# Design review: a minibinder for a Bacteroidales NusG-like protein

The target is a NusG-like N-terminal domain-containing protein from Bacteroidales: MGVQDVYHETEKSFANGTNDREAHPKRWIAVLVQMNCEKKTATQLGKAGYETYIPTQQEIHQWSDRKKKVNRLIMPMVVFVRATVNEEEWLRNQSYIFRLLALPGSDEDKRKFATSIPDYQIDRLKFMLENAETEVTIVSDLHAGDKVYVASGSLKGLEGVVSEADDKHSIVGVLIDGLGYACVKIAKHCLTAK

The starting binder has 68 residues in three helices: DERKRELNARQKMWVAQLLRIFEEELANDPEKLDSDAAVQAKGQMEGSLAMNEEQLAERDEEDEAQLQ

Co-folded model of the target and the binder:
């Protein structure tokens, strides 16, 4: 029986019966990066072992006799990174990261850590961007009404909050903690309350 | 052409929102770890917001020509 086995068991008991994943869960955070370097930064973080996400929306531009697909960034200067709170110090020290974005908070302890963005919010954003037939925009505030569900159309299954647009359309927004709402215009007949 | 104006306006809306978030964070944490990085980030956001419609159109034309 080696000394390594004793140290290993001792370090596990620091978790007080919980495993390391429960003590330090990975979650999405937003990092501020150099403009026009979002993909390069995501590649560098991927090489370091981080999962990343850059929100883009595909547009089809018609040129002459061919269609051209263009992936447009909807959130320039931001890369989402899946990380634990313990990994934030390393991220802050990378020359290609300006800051880890944090919510303005009343408590100093909350300002130490990046804003946690729930997985379902990123999942909804990805779904919206992959399936929306109209432009998705990010707004800081939404006079949001009731919770809604998209019951038909290309965004069937999307959950969000509804806001007014016009007689035939509503704006459906998905909250992204600390950043605002990802919004898309949807025909009212596609929406169901709740 | 009208489409390009709408797209540029929406990008500026996001950058303005991001700048507000950034400045609010600085107001709540005036001691920064890297003040050079903060100045550079703010400069890029402000520079993007200051681009007028004509400067943005000229850049788009150059990008389109390179796609040829």
């Amino acid at each position: 029986m080696g000394v390594q086995d004793v140290y290993h068991e001792t370090e596990k008991s620091f978790a007080n019966g919980t495993n390391d994943r429960e003590a330090h869960p990975k979650r999405w955070i937003a990092v501020l990066v150099q403009m026009n370097c979002e993909k390069k930064t995501a590649t560098q973080l991927g090489k370091a072992g981080y999962e990343t996400y850059i929100p883009t929306q595909q547009e089809i531009h018609q040129w002459s006799d061919r269609k051209k697909k263009v992936n447009r960034l909807i959130m320039p200067m931001v890369v989402f990174v899946r990380a634990t709170v313990n990994e934030e110090e390393w991220l802050r020290n990378q020359s290609y990261i300006f800051r880890l974005l944090a919510l303005p908070g009343s408590d100093e302890d909350k300002r130490k850590f990046a804003t946690s963005i729930p997985d379902y919010q990123i999942d909804r954003l990805k779904f919206m961007l992959e399936n929306a037939e109209t432009e998705v925009t990010i707004v800081s505030d939404l006079h949001a009404g009731d919770k809604v569900y998209v019951a038909s159309g290309s965004l069937k299954g999307l959950e969000g909050v509804v806001s007014e647009a016009d007689d035939k359309h509503s704006i459906v927004g998905v909250l992204i903690d600390g950043l605002g709402y990802a919004c898309v215009k949807i025909a009212k007949h596609c929406l169901t309350a709740k | 052409d009208e489409r390009k104006r709408e797209l540029n306006a929406r990008q500026k809306m996001w950058v303005a929102q991001l700048l507000r978030i950034f400045e609010e964070e600085l107001a709540n944490d005036p001691e920064k770890l890297d003040s050079d990085a903060a100045v550079q980030a703010k400069g890029q956001m402000e520079g993007s917001l200051a681009m007028n419609e004509e400067q943005l159109a000229e850049r788009d034309e150059e990008d389109e020509a390179q796609l040829q």

The site centres on nonpolar strand and loop residues of the target, including Leu32, Pro76, Met77, Val78, Phe98 and Leu179, with charged Arg72, Arg99 and Glu135 also taking part. Binder helices 1 and 2 supply most of the starting contacts.

All structures and binding effects here come from computation, not measurement. Each trial mutates the working design, meaning the best variant so far, and is compared with it.

## 1. E25G and M45E

Binder Glu25, in helix 1, forms a salt bridge with target Arg99 and a hydrogen bond to the target's Ala102 backbone. Binder Met45, in helix 2, rests against target Met77. For predicted binding, the pair is very harmful and is dropped.

No reliable pose emerges. Glycine removes the salt bridge and can loosen a helix, while glutamate puts charge into a nonpolar contact, so either could be responsible.

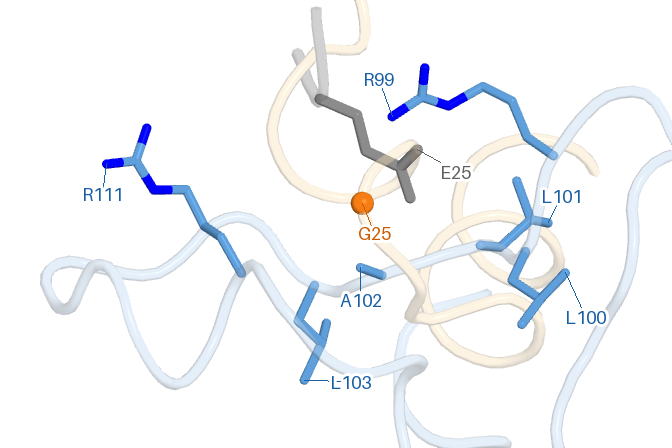
E25G, laid onto the earlier pose near target Arg99 and Ala102, with the old side chain gray, the new residue orange and target residues blue. Dashes in these pictures mark polar contacts in a single prediction; the text goes by what most predictions agree on, which may be fewer bonds.

## 2. M45L

Binder Met45, against target Met77, becomes a branched leucine. Under M45L, the interface is expected to weaken, so methionine stays.

Leucine touches target Leu32 and Met77, but binder Leu18 loses both. The branch may disturb neighbouring packing that flexible methionine accommodates.

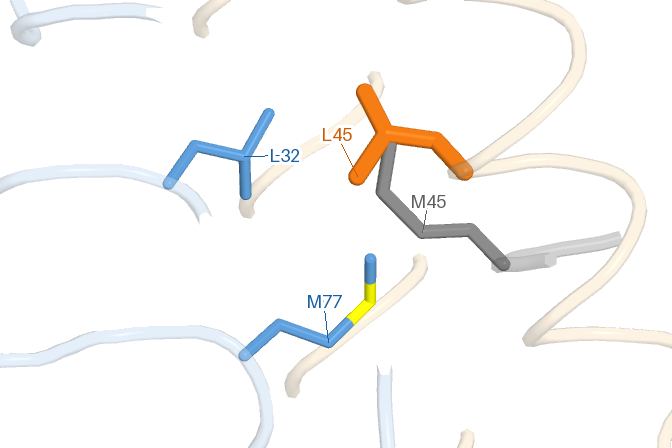
M45L beside target Leu32 and Met77.

## 3. L18F

Binder Leu18, in helix 1, sits among target Leu32, Met77 and Val78. What L18F does is sharply reduce predicted binding, and it is set aside.

The variant cannot be placed with confidence. The ring is probably too bulky for the space leucine fills.

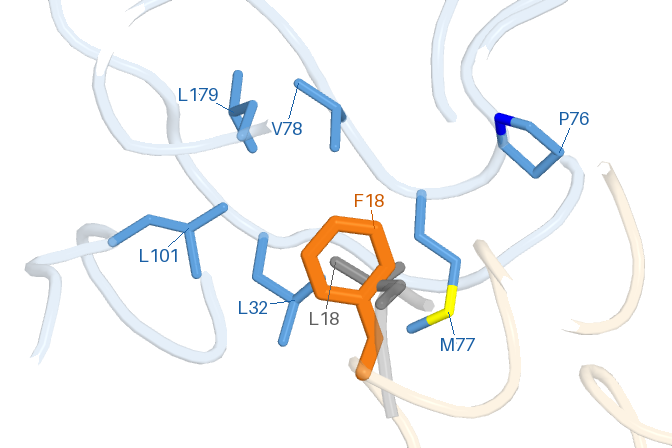
L18F among target Leu32, Met77 and Val78.

## 4. A37S

Binder Ala37, in helix 2, lies against target Phe98. Computationally, the binder carrying A37S binds comparably to the working design, which keeps alanine.

Serine preserves the contact and adds a hydrogen bond to the target's Phe98 backbone. That bond may only repay the cost of taking the hydroxyl out of water.

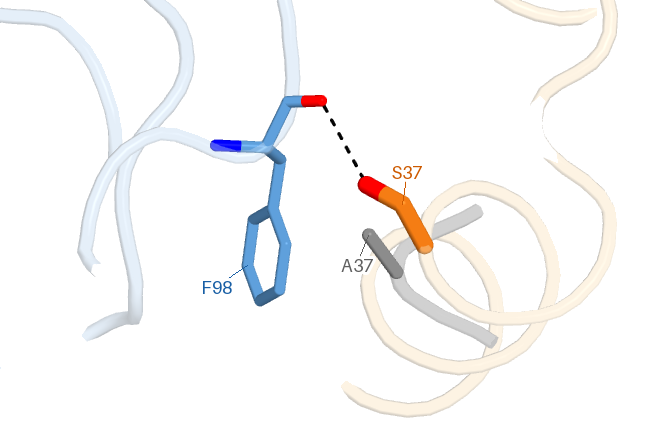
A37S beside target Phe98.

## 5. Q44T and M45Y

In helix 2, binder Gln44 touches target Gln34, Met77 and Phe98 and hydrogen-bonds to the target's Met35 backbone. Binder Met45 shares the Met77 contact. The mutations leave a much weaker predicted binder, and neither is kept.

There is no dependable pose to inspect. Threonine may be too short for the backbone bond, or tyrosine too large, but this trial cannot separate them.

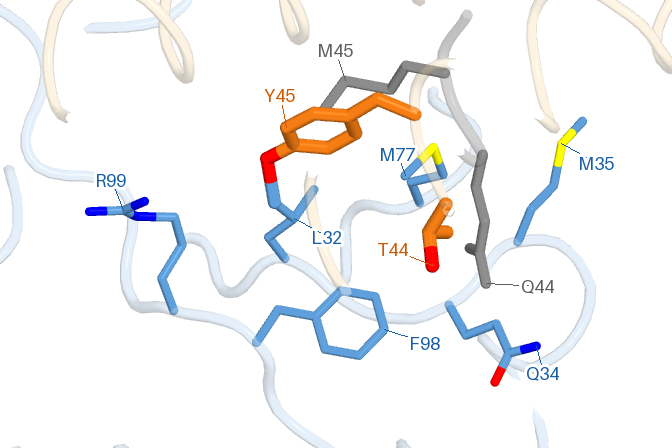
Q44T and M45Y near target Gln34, Met35, Met77 and Phe98.

## 6. E6R

Binder Glu6, in helix 1, has no persistent contact with the target. With E6R engineered in, the target is predicted to find the binder a tighter partner. The mutation joins the working design.

Arg6 makes no lasting contact either. However, binder Arg10, one turn away, gives up packing against target Thr137 and gains a salt bridge to target Glu59, plus hydrogen bonds to target Gln57 and the Val136 backbone. Reversing the charge may free Arg10 from an attraction within its own helix.

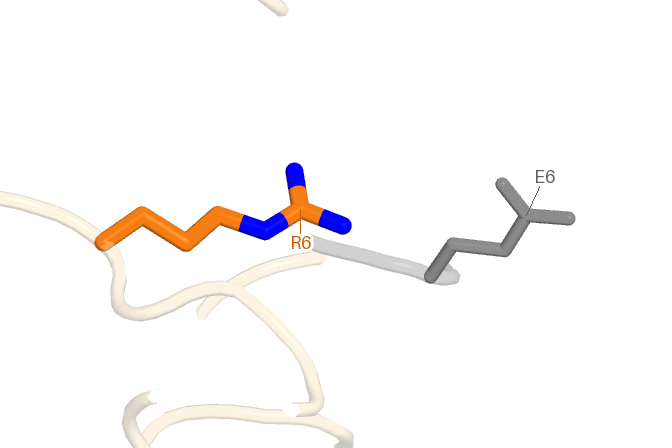
E6R, with the old binder laid onto the new pose and no target residue close enough to draw.

## 7. M45Y

Tyrosine now replaces binder Met45, beside target Met77, with binder Gln44 intact. For modelled binding, M45Y is severely harmful and is discarded.

Again no trustworthy pose forms. Tyrosine alone could therefore account for trial 5, although Q44T remains untested by itself. Together with leucine's result, this suggests that the position needs a slender, flexible side chain.

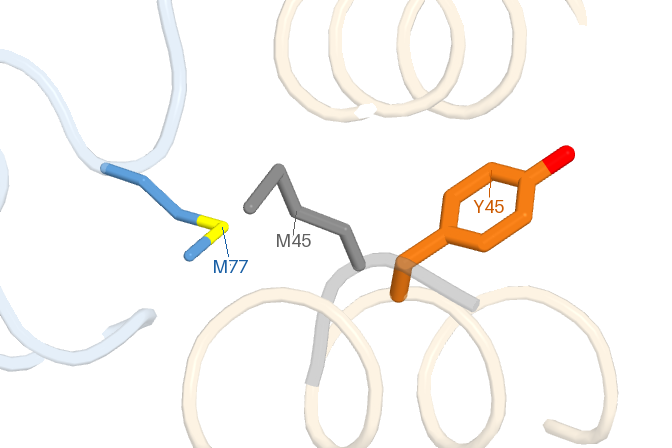
M45Y beside target Met77.

## 8. R20A

Binder Arg20, in helix 1, only grazes target Ser140. Under R20A, the predicted interface becomes much weaker, so arginine stays.

Alanine has no stable target contact. Elsewhere, binder Gln11, Trp14 and Val15 lose their contacts with target Leu73, Leu179 and Pro76, respectively. Helix 1 may sit differently, but arginine's own slight contact does not explain so large a loss.

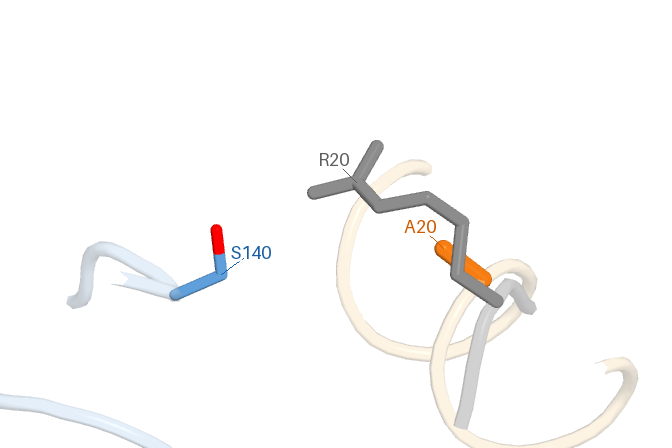
R20A near target Ser140.

## 9. Q17W

Binder Gln17, in helix 1, hydrogen-bonds to the backbones of target Ser140 and Leu179. In essence, Q17W greatly reduces computed binding, and it is not kept.

Tryptophan lies against both residues but makes neither bond, and binder Glu25 loses its bond to target Ala102. Added bulk apparently cannot replace an amide matched to the target's backbone.

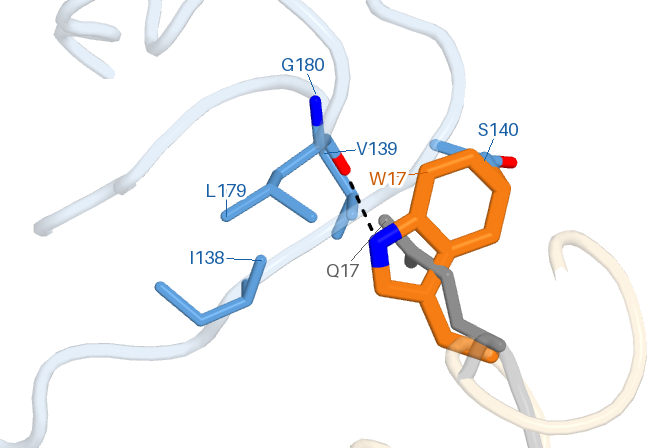
Q17W near target Val139, Ser140 and Leu179.

## 10. E25D

Binder Glu25 pairs with target Arg99, touches target Leu101 and Ala102, and bonds to the latter's backbone. Computationally, the binder carrying E25D binds more favorably than the working design and replaces it.

Aspartate keeps the salt bridge and backbone bond and now also packs against target Arg99, as do binder Leu26 and Asp29. The same charge on a shorter side chain probably lets this end of helix 1 settle closer.

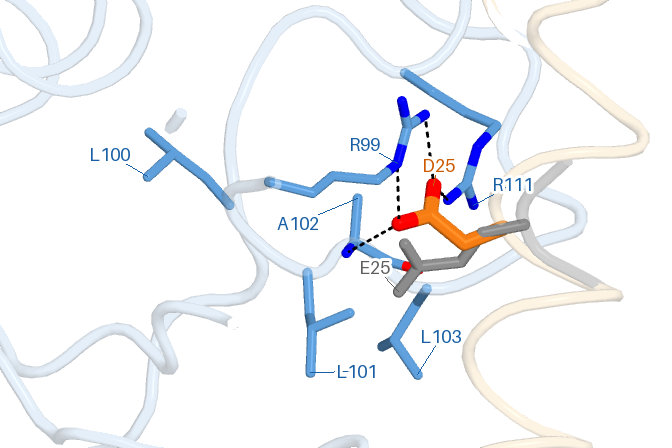
E25D near target Arg99, Leu101 and Ala102.

## 11. R59H

Binder Arg59, in helix 3, makes no sustained contact with the target. R59H leaves an about equally good predicted binder, and the working design is unchanged.

Histidine also finds no regular partner, which likely explains the lack of effect.

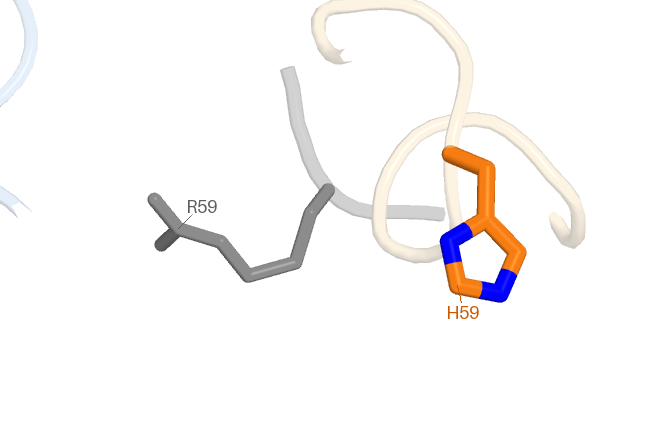
R59H, with the old binder laid onto the new pose and no target residue near enough to show.

## 12. S48F and R59H

Binder Ser48, in helix 2, touches target Met35, while binder Arg59 has no steady partner. Given both mutations, the target is expected to find the binder a tighter partner. Both are carried forward.

Phe48 and His59 each pack against target Met35, and His59 hydrogen-bonds to target Asn36. Binder Arg6 gains a salt bridge to target Glu135, while binder Arg10 loses its bridge to target Glu59. Since R59H alone changes little, phenylalanine seems necessary, plausibly because its ring covers methionine better than serine does. Whether it also needs His59 is untested.

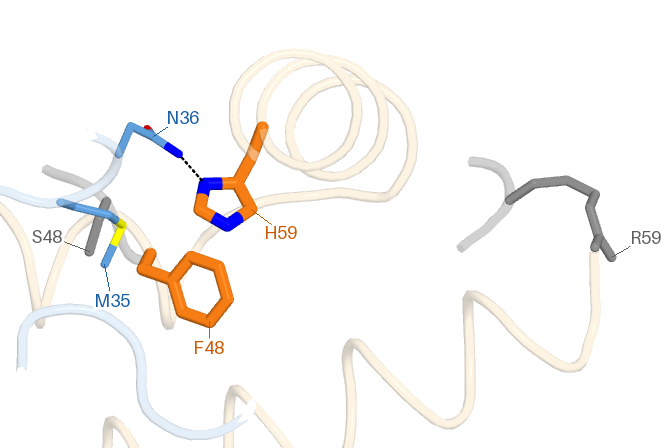
S48F and R59H near target Met35 and Asn36, with the old binder laid onto the new pose.

## 13. K4D

Binder Lys4, early in helix 1, just brushes target Arg72. For predicted binding, K4D is essentially inconsequential and is not adopted.

Aspartate forms a salt bridge with that arginine, but among other shifts, binder Gln17 loses its bond to the target's Val139 backbone. The changes may cancel, or the new bridge may be too exposed to add much.

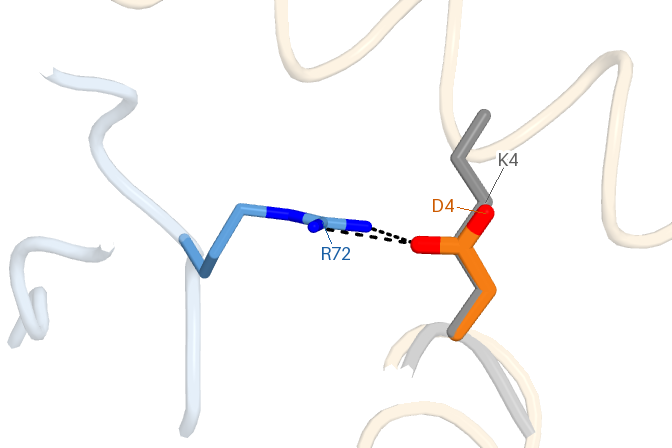
K4D beside target Arg72.

## 14. L67I

Binder Leu67, at the end of helix 3, nestles among target Thr56, Asn71, Arg72 and Leu73. Under L67I, the modelled interface weakens, so leucine remains.

Isoleucine leaves that patch for target Arg66. Binder Glu62 loses contact with target Asn36, and binder Gln17 loses backbone bonds to target Val139 and Ser140. Branching nearer the backbone may fit the patch poorly and shift the binder.

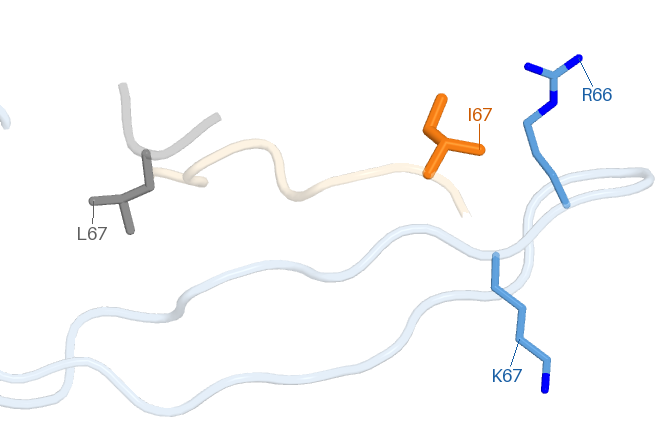
L67I near target Arg66 and Lys67, with the old binder laid onto the new pose.

## 15. Q11R and E62H

Binder Gln11, in helix 1, bonds to the target's Leu73 backbone and touches target Pro76. Binder Glu62, in helix 3, lies against target Asn36. What the pair does is leave predicted binding about where it was, and neither is adopted.

Arg11 reproduces glutamine's contacts, while His62 only skims target Asn36. The preserved backbone bond may explain the tolerance, though opposing effects cannot be excluded.

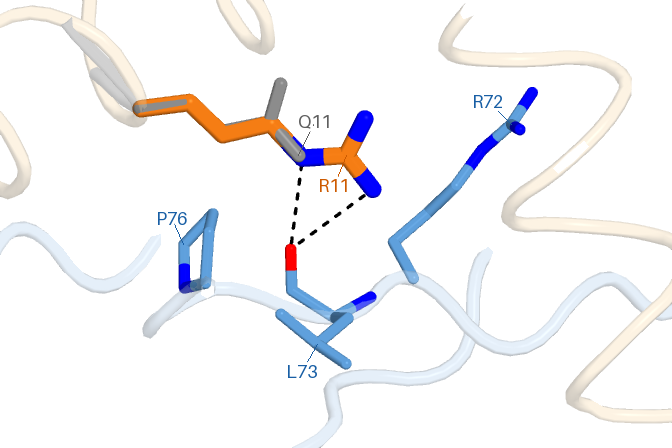
Q11R near target Arg72, Leu73 and Pro76.

## The resulting design

The best variant comes from trial 12 and carries E6R, E25D, S48F and R59H. In the predictions, it ranks far above the start.

Its sequence is: DERKRRLNARQKMWVAQLLRIFEEDLANDPEKLDSDAAVQAKGQMEGFLAMNEEQLAEHDEEDEAQLQ

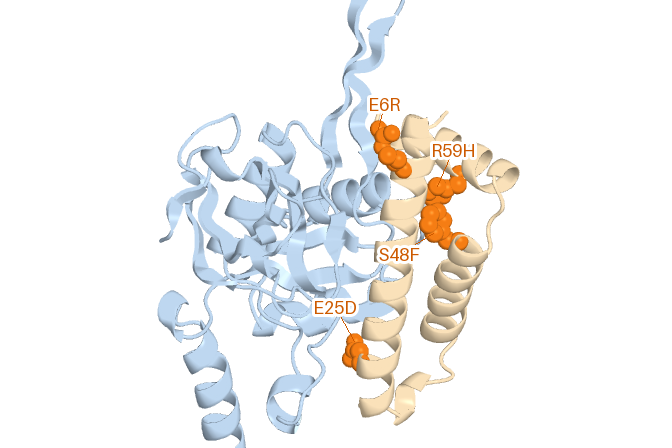
The whole final complex, with the target pale blue, the binder pale orange and side chains that differ from the start as orange spheres.

## What this target wants

The predictions favor a closely fitted nonpolar core. Binder Trp14, Leu18, Ile21, Phe22 and Met45 cover the surface around target Leu32, Met77, Val78 and Leu179. Of these positions, only 18 and 45 are varied here, and they prefer leucine and methionine, respectively.

Around that core, the models favor a binder with Gln17 for backbone hydrogen bonds, a short acid at 25 facing target Arg99, Phe48 with His59 over target Met35, and leucine at 67. They also prefer arginine at binder positions 6 and 20, perhaps for indirect reasons.

The predictions argue against aromatic bulk at binder positions 17, 18 and 45, against trimming Arg20 to alanine, and against assuming that swaps such as M45L or L67I are harmless. Extra polar bonds at binder positions 4 and 37 bring no clear predicted gain.